The target is the bacterial response regulator Rcp1.

Target sequence: MSTGMIPHAPHILLVEDNPADMRLTLEALKEGNVRCNLHWVKDGVEALDYLYRRNGFEHSVRPDLILLDLNLPRLDGREVLADIKAHLQLRRIPTVILSTSKEEEDILRCYDLHANCYITKDPLNFESFLEVIRAIDRFWLSLVTLPRRAGEQ

Starting minibinder sequence: GEEEMEYFQELIEAVIEYLREAAEEVKEIKENSDDSEEFLEALNKLNLMYEIAQAAIMEQAEDLDDEDQEEIYNEFLSQYREVLENI

The two are predicted to dock like this:
């Protein structure tokens, strides 16, 4: 009797207010031949509504990965991140933070208590984004080879 | 129960050993490169490996009560922070 994880196309929640950046993300996924279910929300209020399944998002699918731009209108993306990481069930979702520069990334990392991953939003930065997605696939395959409680009495 | 928590401790230790090995590559880059961009990219990949592993571990634990889930989450995070401190 063995149980393994069955690979599924991941559900990715993109929190991004800029439609051009959203389209660049979508094109990068296509260029990398990444099969995923991309869900887009335009600000932090919608992100929390999606994650808490409220205010029109009552049937949202729990994401396998969150791509979070911290520079959001209305609700600060840092507040969204803090809310996610304070919630027992939501903090389990891998969250990649989208920054505007490596300098901004360094500053954000100094305040990071949860070992988050950062990607710089650069018009030519889709290779870094693809490496993140490919690392997910590679690392997930590595986890499949770790010890499991299969076959015990 | 106690048997389940022993299983998760063993799982955490195995995953941490894997992450520790990956962290040695990050440490090499830190020590051999003046390029902060290369180091930060390596660190980001390691942190992503941690986040994915954490999600997988917690998926196995999701049938446990909240106190056990909290203990597993915090134990894995604590051990990973030690890995980062050695970089």
């Amino acid at each position: 009797m063995s149980t393994g994880m069955i690979p599924h196309a991941p559900h990715i929640l993109l929190v991004e207010d800029n439609p051009a950046d959203m389209r660049l993300t979508l094109e990068a996924l296509k260029e990398g031949n990444v099969r995923c279910n991309l869900h887009w929300v335009k600000d932090g209020v919608e992100a929390l509504d999606y994650l808490y399944r409220r205010n029109g998002f009552e049937h949202s699918v729990r994401p396998d990965l969150i791509l979070l731009d911290l520079n959001l209108p209305r609700l600060d993306g840092r507040e969204v991140l803090a809310d996610i990481k304070a919630h027992l069930q939501l903090r389990r979702i891998p969250t990649v933070i989208l920054s505007t520069s490596k300098e901004e990334e360094d500053i954000l990392r100094c305040y990071d208590l949860h070992a988050n991953c950062y990607i710089t939003k650069d018009p030519l930065n889709f290779e870094s984004f693809l490496e993140v997605i490919r690392a997910i696939d590679r690392f997930w395959l590595s986890l499949v080879t770790l010890p499991r409680r299969a076959g015990e009495q | 129960g106690e048997e389940e928590m022993e299983y998760f401790q063993e799982l955490i230790e195995a995953v941490i050993e894997y992450l520790r090995e990956a962290a040695e590559e990050v440490k090499e880059i830190k020590e051999n490169s003046d390029d902060s961009e290369e180091f930060l990219e390596a660190l980001n990949k390691l942190n992503l490996m941690y986040e994915i592993a954490q999600a997988a571990i917690m998926e196995q634990a999701e049938d446990l009560d909240d106190e056990d889930q909290e203990e597993i989450y915090n134990e894995f995070l604590s051990q990973y922070r030690e890995v980062l401190e050695n970089i």

Every structure and every effect on binding described here is computed rather than measured.

## Y18F

The starting design is the first baseline. In its first helix, Y18 rests against the target's F139. Would Y18F, which removes the hydroxyl, change predicted binding? No, it is essentially the same, so the baseline stays. F18 still meets F139, suggesting that the ring suffices for this contact.

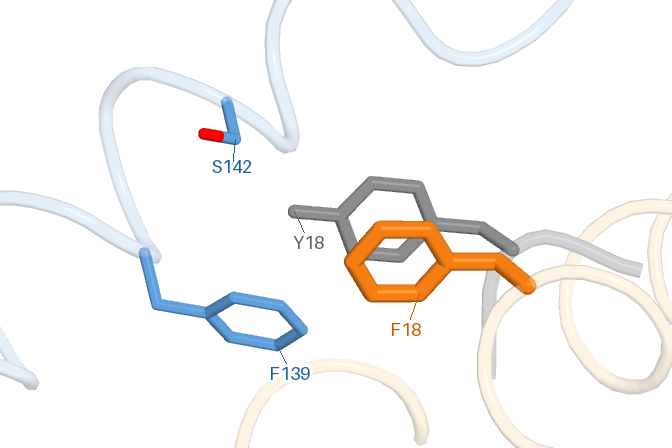
Y18F beside the target's F139 and S142, with the old side chain gray, the new one orange and target residues blue. Here and below, any dashes link polar atoms that lie close in one sampled model; only those that persist from model to model count as bonds in the text.

## N44M

The binder's N44, in helix 2, hydrogen-bonds to the target's E105, R109 and Y118 backbone. Is N44M a weaker or stronger partner? Weaker, the prediction says. Methionine lies against the target's C117, Y118 and I119, but the hydrogen bonds vanish and the binder shifts. The small amide probably fixes the helix in place in a way that nonpolar contact cannot.

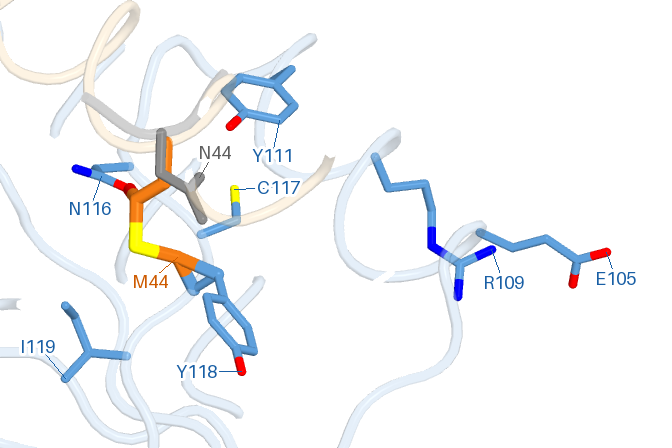
N44M with target residues including E105, R109 and Y118.

## A53Y

Further along helix 2, A53 touches the target's F139 and L143. How does the much bulkier A53Y stack up against the baseline? It comes out ahead in predicted binding and becomes the new baseline. Yet tyrosine only grazes the target's S142, and the binder's Y18 loses touch with F139, so the contacts do not explain the gain.

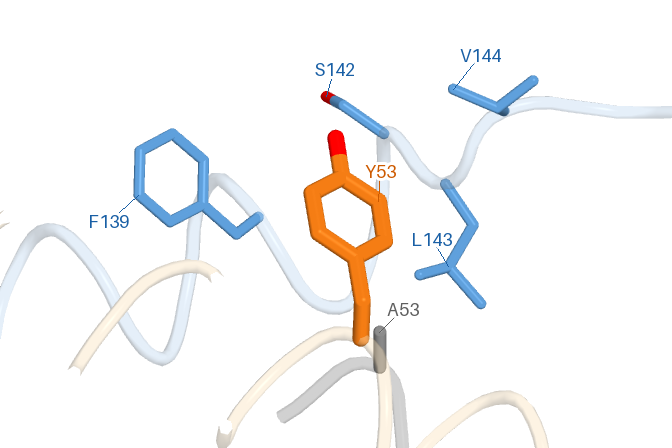
A53Y near the target's F139, S142 and L143.

## E51K

The binder's E51, in the middle of helix 2, sits against the target's P94 and hydrogen-bonds to the backbone of T95 and C117. Is E51K a stronger binder? No, it is predicted to be far weaker, with no reliable placement on the target. Backbone NH groups need an acceptor, which a carboxylate supplies and lysine does not. The target's nearby K85 may also repel the new charge.

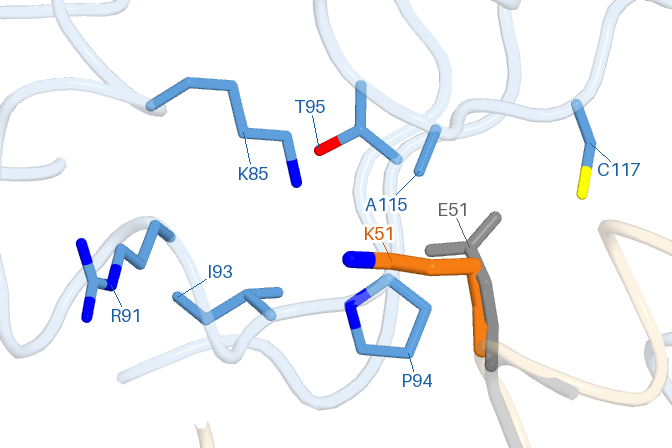
E51K with target residues including K85, P94, T95 and C117.

## L77M

In the binder's third helix, L77 leans on the target's H114. Should we expect L77M to boost binding? No, expect a decline. Methionine only brushes the target's L113 and H114, and the binder's Q54 stops packing against the target's R92. Branched leucine may fill this spot more snugly than a flexible, unbranched chain.

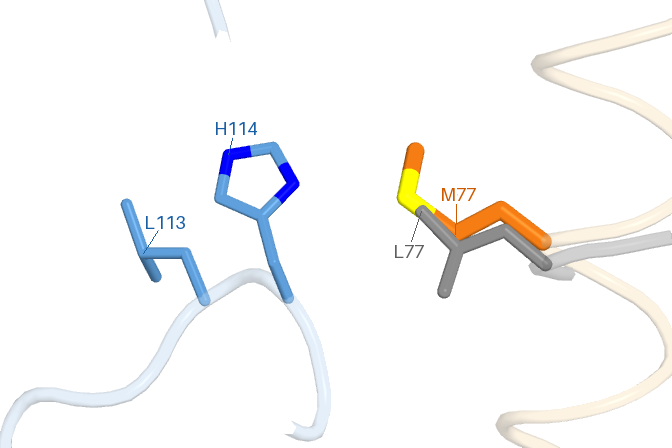
L77M next to the target's L113 and H114.

## L40R

Early in helix 2, L40 makes only glancing contact with the target's E105, D106 and R109. Is L40R worse at binding than the baseline? No, it is predicted to be better, and it joins A53Y in the baseline. Arginine forms salt bridges with both E105 and D106 and lies against the target's K102. Its long reach and broad charged tip seem to suit the two acids well enough to outweigh the like charge of R109.

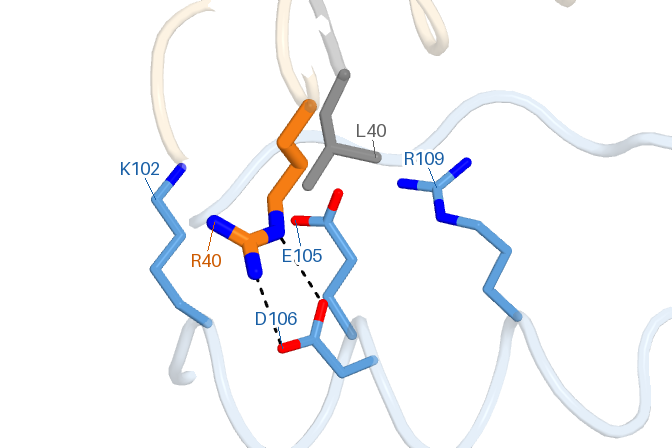
L40R among the target's K102, E105, D106 and R109.

## Y80H

The binder's Y80, in helix 3, covers the target's A115. Would Y80H make a difference to binding? Yes, the modelled binding is much weaker. Histidine keeps no lasting contact with the target, and the binder's R40 loses its salt bridge to E105. A smaller, more polar ring probably cannot cover A115 as tyrosine does.

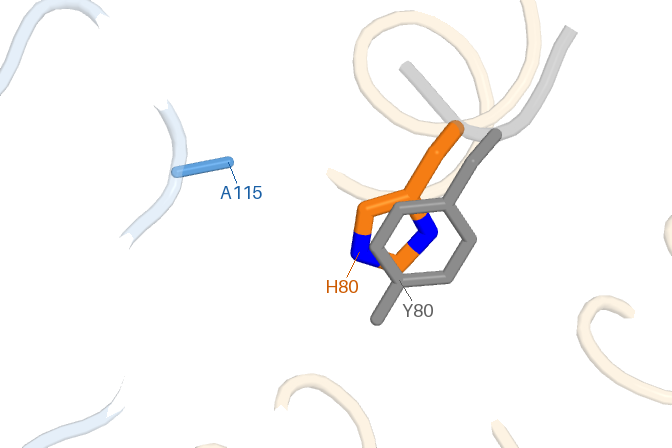
Y80H and the target's A115.

## R81D

Next door, the binder's R81 lies along the target's L113 and hydrogen-bonds to its backbone. Does R81D make a weaker or stronger partner? Much weaker, according to the prediction. Aspartate does not hold on to the target, and the binder's Y73 loses a hydrogen bond to the target's H114. A backbone carbonyl calls for a donor, and aspartate is likely both too short and unable to donate.

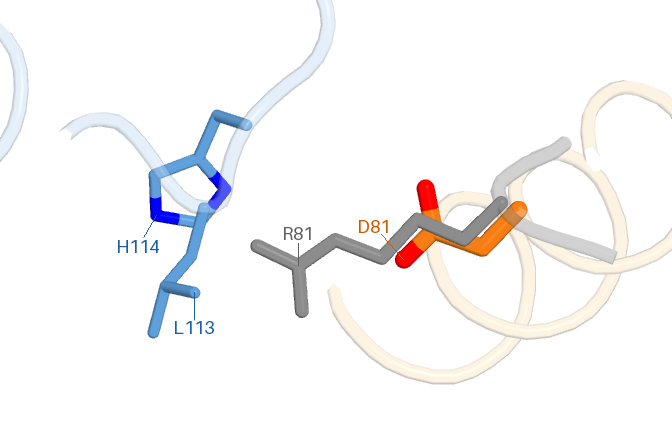
R81D beside the target's L113 and H114.

## M58F

Late in helix 2, M58 rests on the target's R92. How does M58F compare with the baseline? It falls behind in predicted binding. Phenylalanine keeps the contact and adds a hydrogen bond through its own backbone, but the binder's Q54 loses both its hydrogen bond and its packing with R92. The rigid ring may disturb a site that several binder residues share.

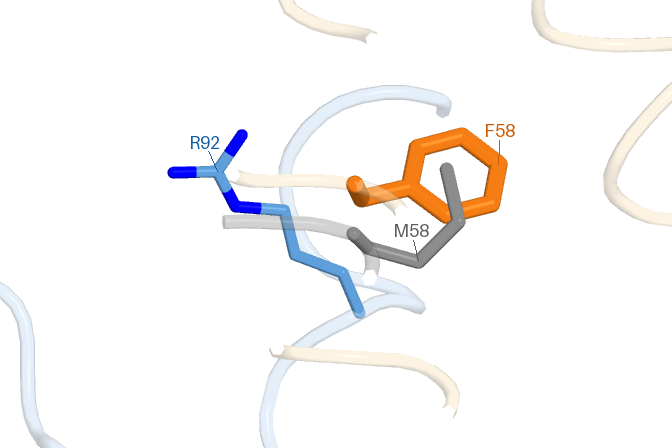
M58F with the target's R92.

## I52V

The binder's I52, at the center of helix 2, contacts the target's F139. Is I52V, one carbon smaller, a stronger binder? No, it is computed to be weaker. Valine still touches F139, so the contacts give no clear cause, though it may leave this hydrophobic patch underfilled.

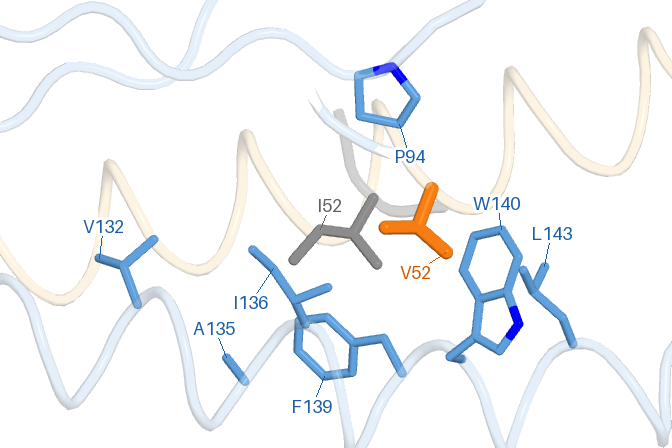
I52V with target residues including P94, I136, F139, W140 and L143.

## E59K

Toward the end of helix 2, E59 just brushes the target's R92. Should E59K be expected to improve binding? No, expect a steep decline. Lysine forms a salt bridge with the target's D64, but the binder's R40, L43 and Y50 each lose a contact. A positive charge near R92 may unsettle the whole helix, at a cost that one new ion pair cannot repay.

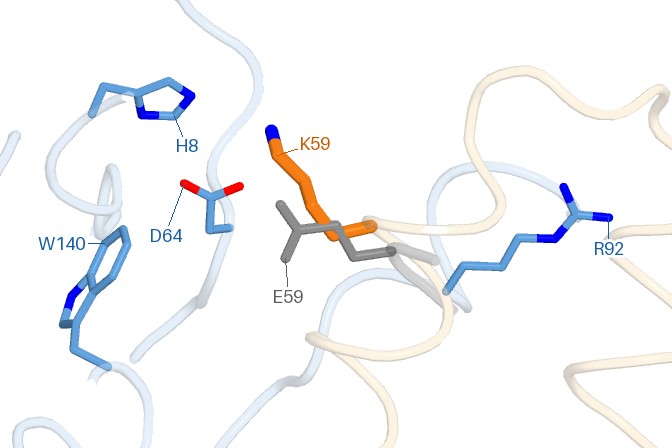
E59K near the target's H8, D64, R92 and W140.

## A56M

On the same helix, A56 lightly touches the target's L143. Does A56M bind worse than the baseline? Yes, far worse in the prediction, which finds no dependable arrangement of the complex. Methionine probably does not fit where the helix passes close to the target, so a light contact need not mean spare room.

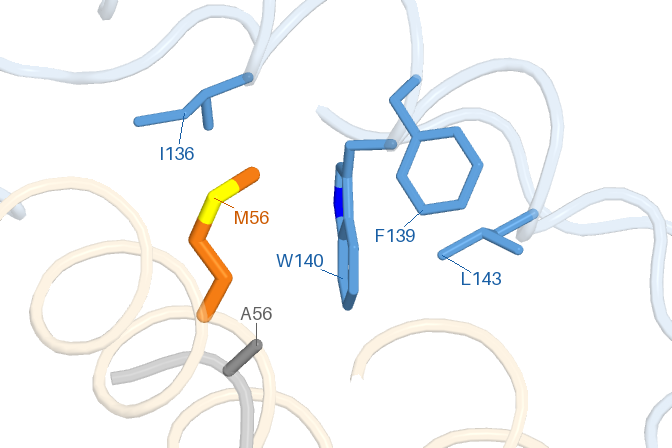
A56M with the target's I136, F139, W140 and L143.

## L64V

The binder's L64 lies in the loop between helices 2 and 3, with no persistent target contact. Would L64V alter binding at all? Yes, it is predicted to weaken it. Valine skims the target's R149, and the binder's E4 and Y7 gain contacts nearby, which leaves the decline unexplained. Leucine may matter for the shape of the binder itself.

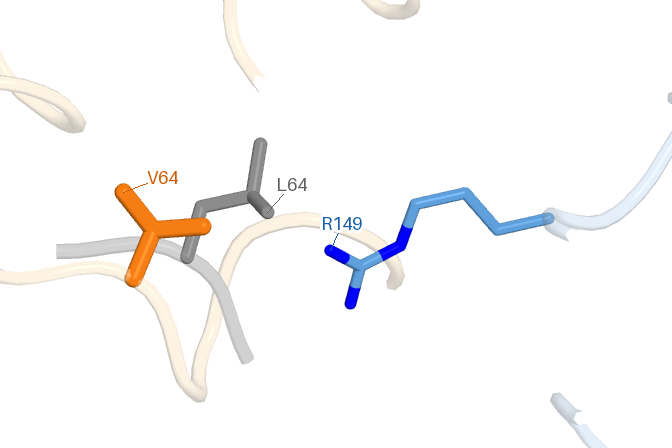
L64V and the target's R149.

## R40K

The baseline's R40 forms salt bridges with the target's E105 and D106. Is R40K, which keeps the charge, a weaker or stronger partner? Far weaker, the model suggests. Lysine retains the bridge to D106 but loses E105 and the packing against K102. Positive charge alone is apparently not enough, and arginine's length and wider spread of donors seem to count.

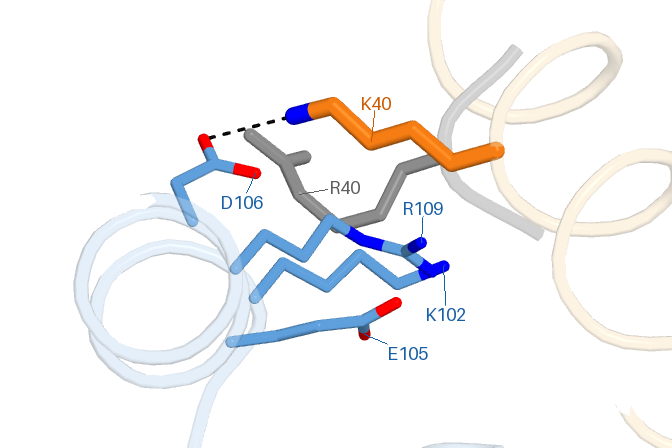
R40K among the target's K102, E105, D106 and R109.

## Y80E

The baseline still has Y80 over the target's A115. Where does Y80E stand against it? Far behind in predicted binding, without a trustworthy docked position. Glutamate offers a charge to a nonpolar methyl group. Together with the histidine mutant, this suggests that the site favors a large, mostly hydrophobic ring.

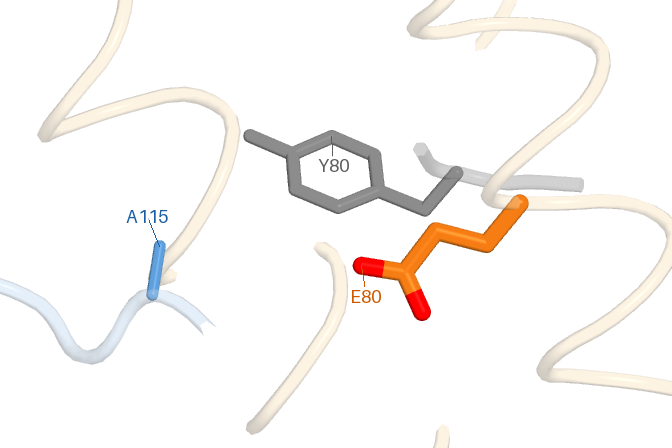
Y80E and the target's A115.

## N44Y

The binder's N44 still links the target's E105, R109 and Y118 through hydrogen bonds. Does N44Y bind more strongly? No, it is predicted to bind much more weakly, and no convincing complex emerges. Tyrosine can form hydrogen bonds, but its hydroxyl sits at the far end of a bulky ring. Like methionine, it probably cannot reproduce the amide's close fit.

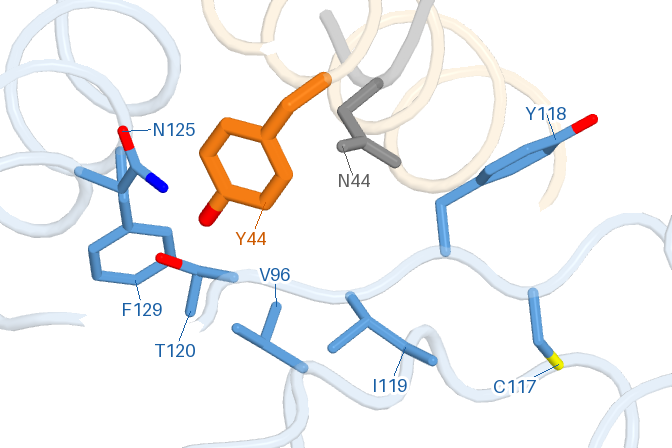
N44Y with target residues including V96, C117, Y118 and I119.

## K45I

The adjacent binder residue, K45, makes only slight contact with the target's E131 in the baseline. Can we expect a boost from K45I? Yes, stronger binding is predicted, and the replacement enters the baseline. Isoleucine settles against the target's A135 and F139, while the binder's I52 gains contact with P94. Extending the hydrophobic interface seems to be worth more than a loosely held charge.

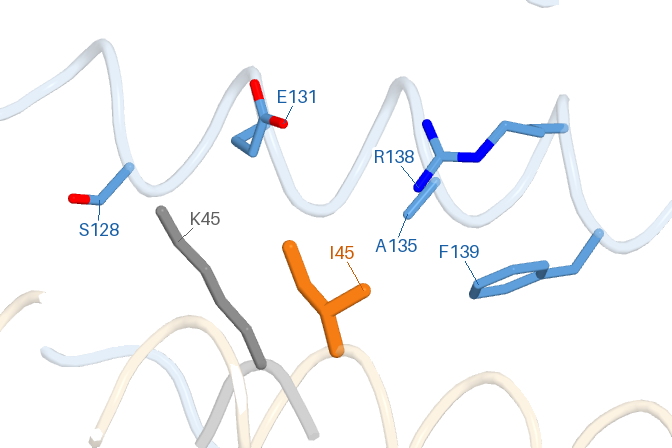
K45I near the target's E131, A135 and F139.

## E37D

Near the start of helix 2, E37 forms a salt bridge with the target's K102 and a hydrogen bond with N125. Is the shorter E37D worse at binding? No, it is equivalent in the prediction, and the baseline keeps glutamate. Aspartate preserves the salt bridge but loses N125, which suggests that this hydrogen bond adds little.

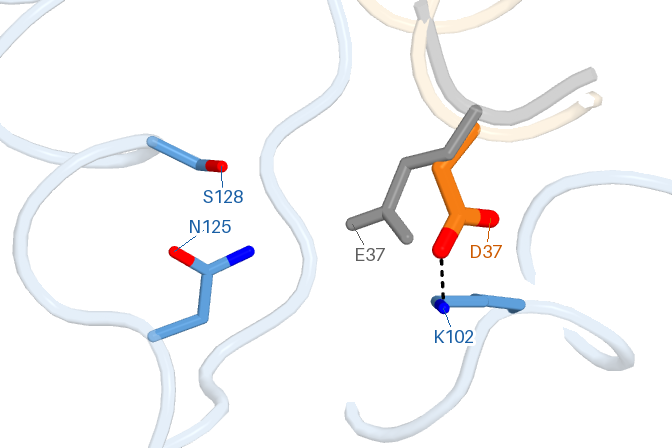
E37D with the target's K102, N125 and S128.

## What the predictions favor

The best design is L40R/K45I/A53Y, whose predicted binding is far better than that of the starting design.

Final sequence: GEEEMEYFQELIEAVIEYLREAAEEVKEIKENSDDSEEFREALNILNLMYEIYQAAIMEQAEDLDDEDQEEIYNEFLSQYREVLENI

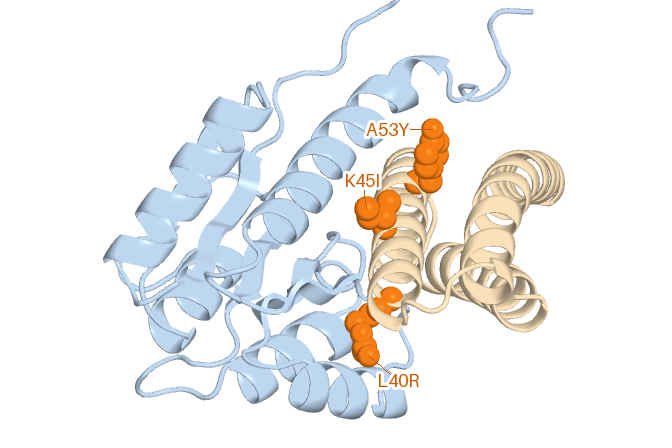
The whole final complex, with the target pale blue, the binder pale orange and the side chains that differ from the start as orange spheres.

Helix 2 of the binder carries most of the modelled interface. The predictions favor hydrophobic side chains against the target's F139 and its neighbors: isoleucine at binder positions 45 and 52, alongside the untested L48 and M49. Position 56 does best small, whereas 53 accepts a tyrosine, which in the final complex hydrogen-bonds to the target's S142 and touches L143 and L146.

The polar sites appear to need particular shapes. Favored on the binder are arginine at 40 for the target's E105 and D106, asparagine at 44 for the Y118 backbone and nearby charges, and glutamate at 51 for the T95 and C117 backbone and K85. Either acid serves at 37, and either tyrosine or phenylalanine at 18. On helix 3, L77, Y80 and R81 hold the target's L113 to A115 stretch.

The predictions argue against reversing the charge at binder positions 51, 59 or 81, adding bulk at 44 or 56, and putting a smaller polar residue at 80. Even conservative replacements deserve caution, since R40K, I52V, L64V, L77M and M58F all lower predicted binding.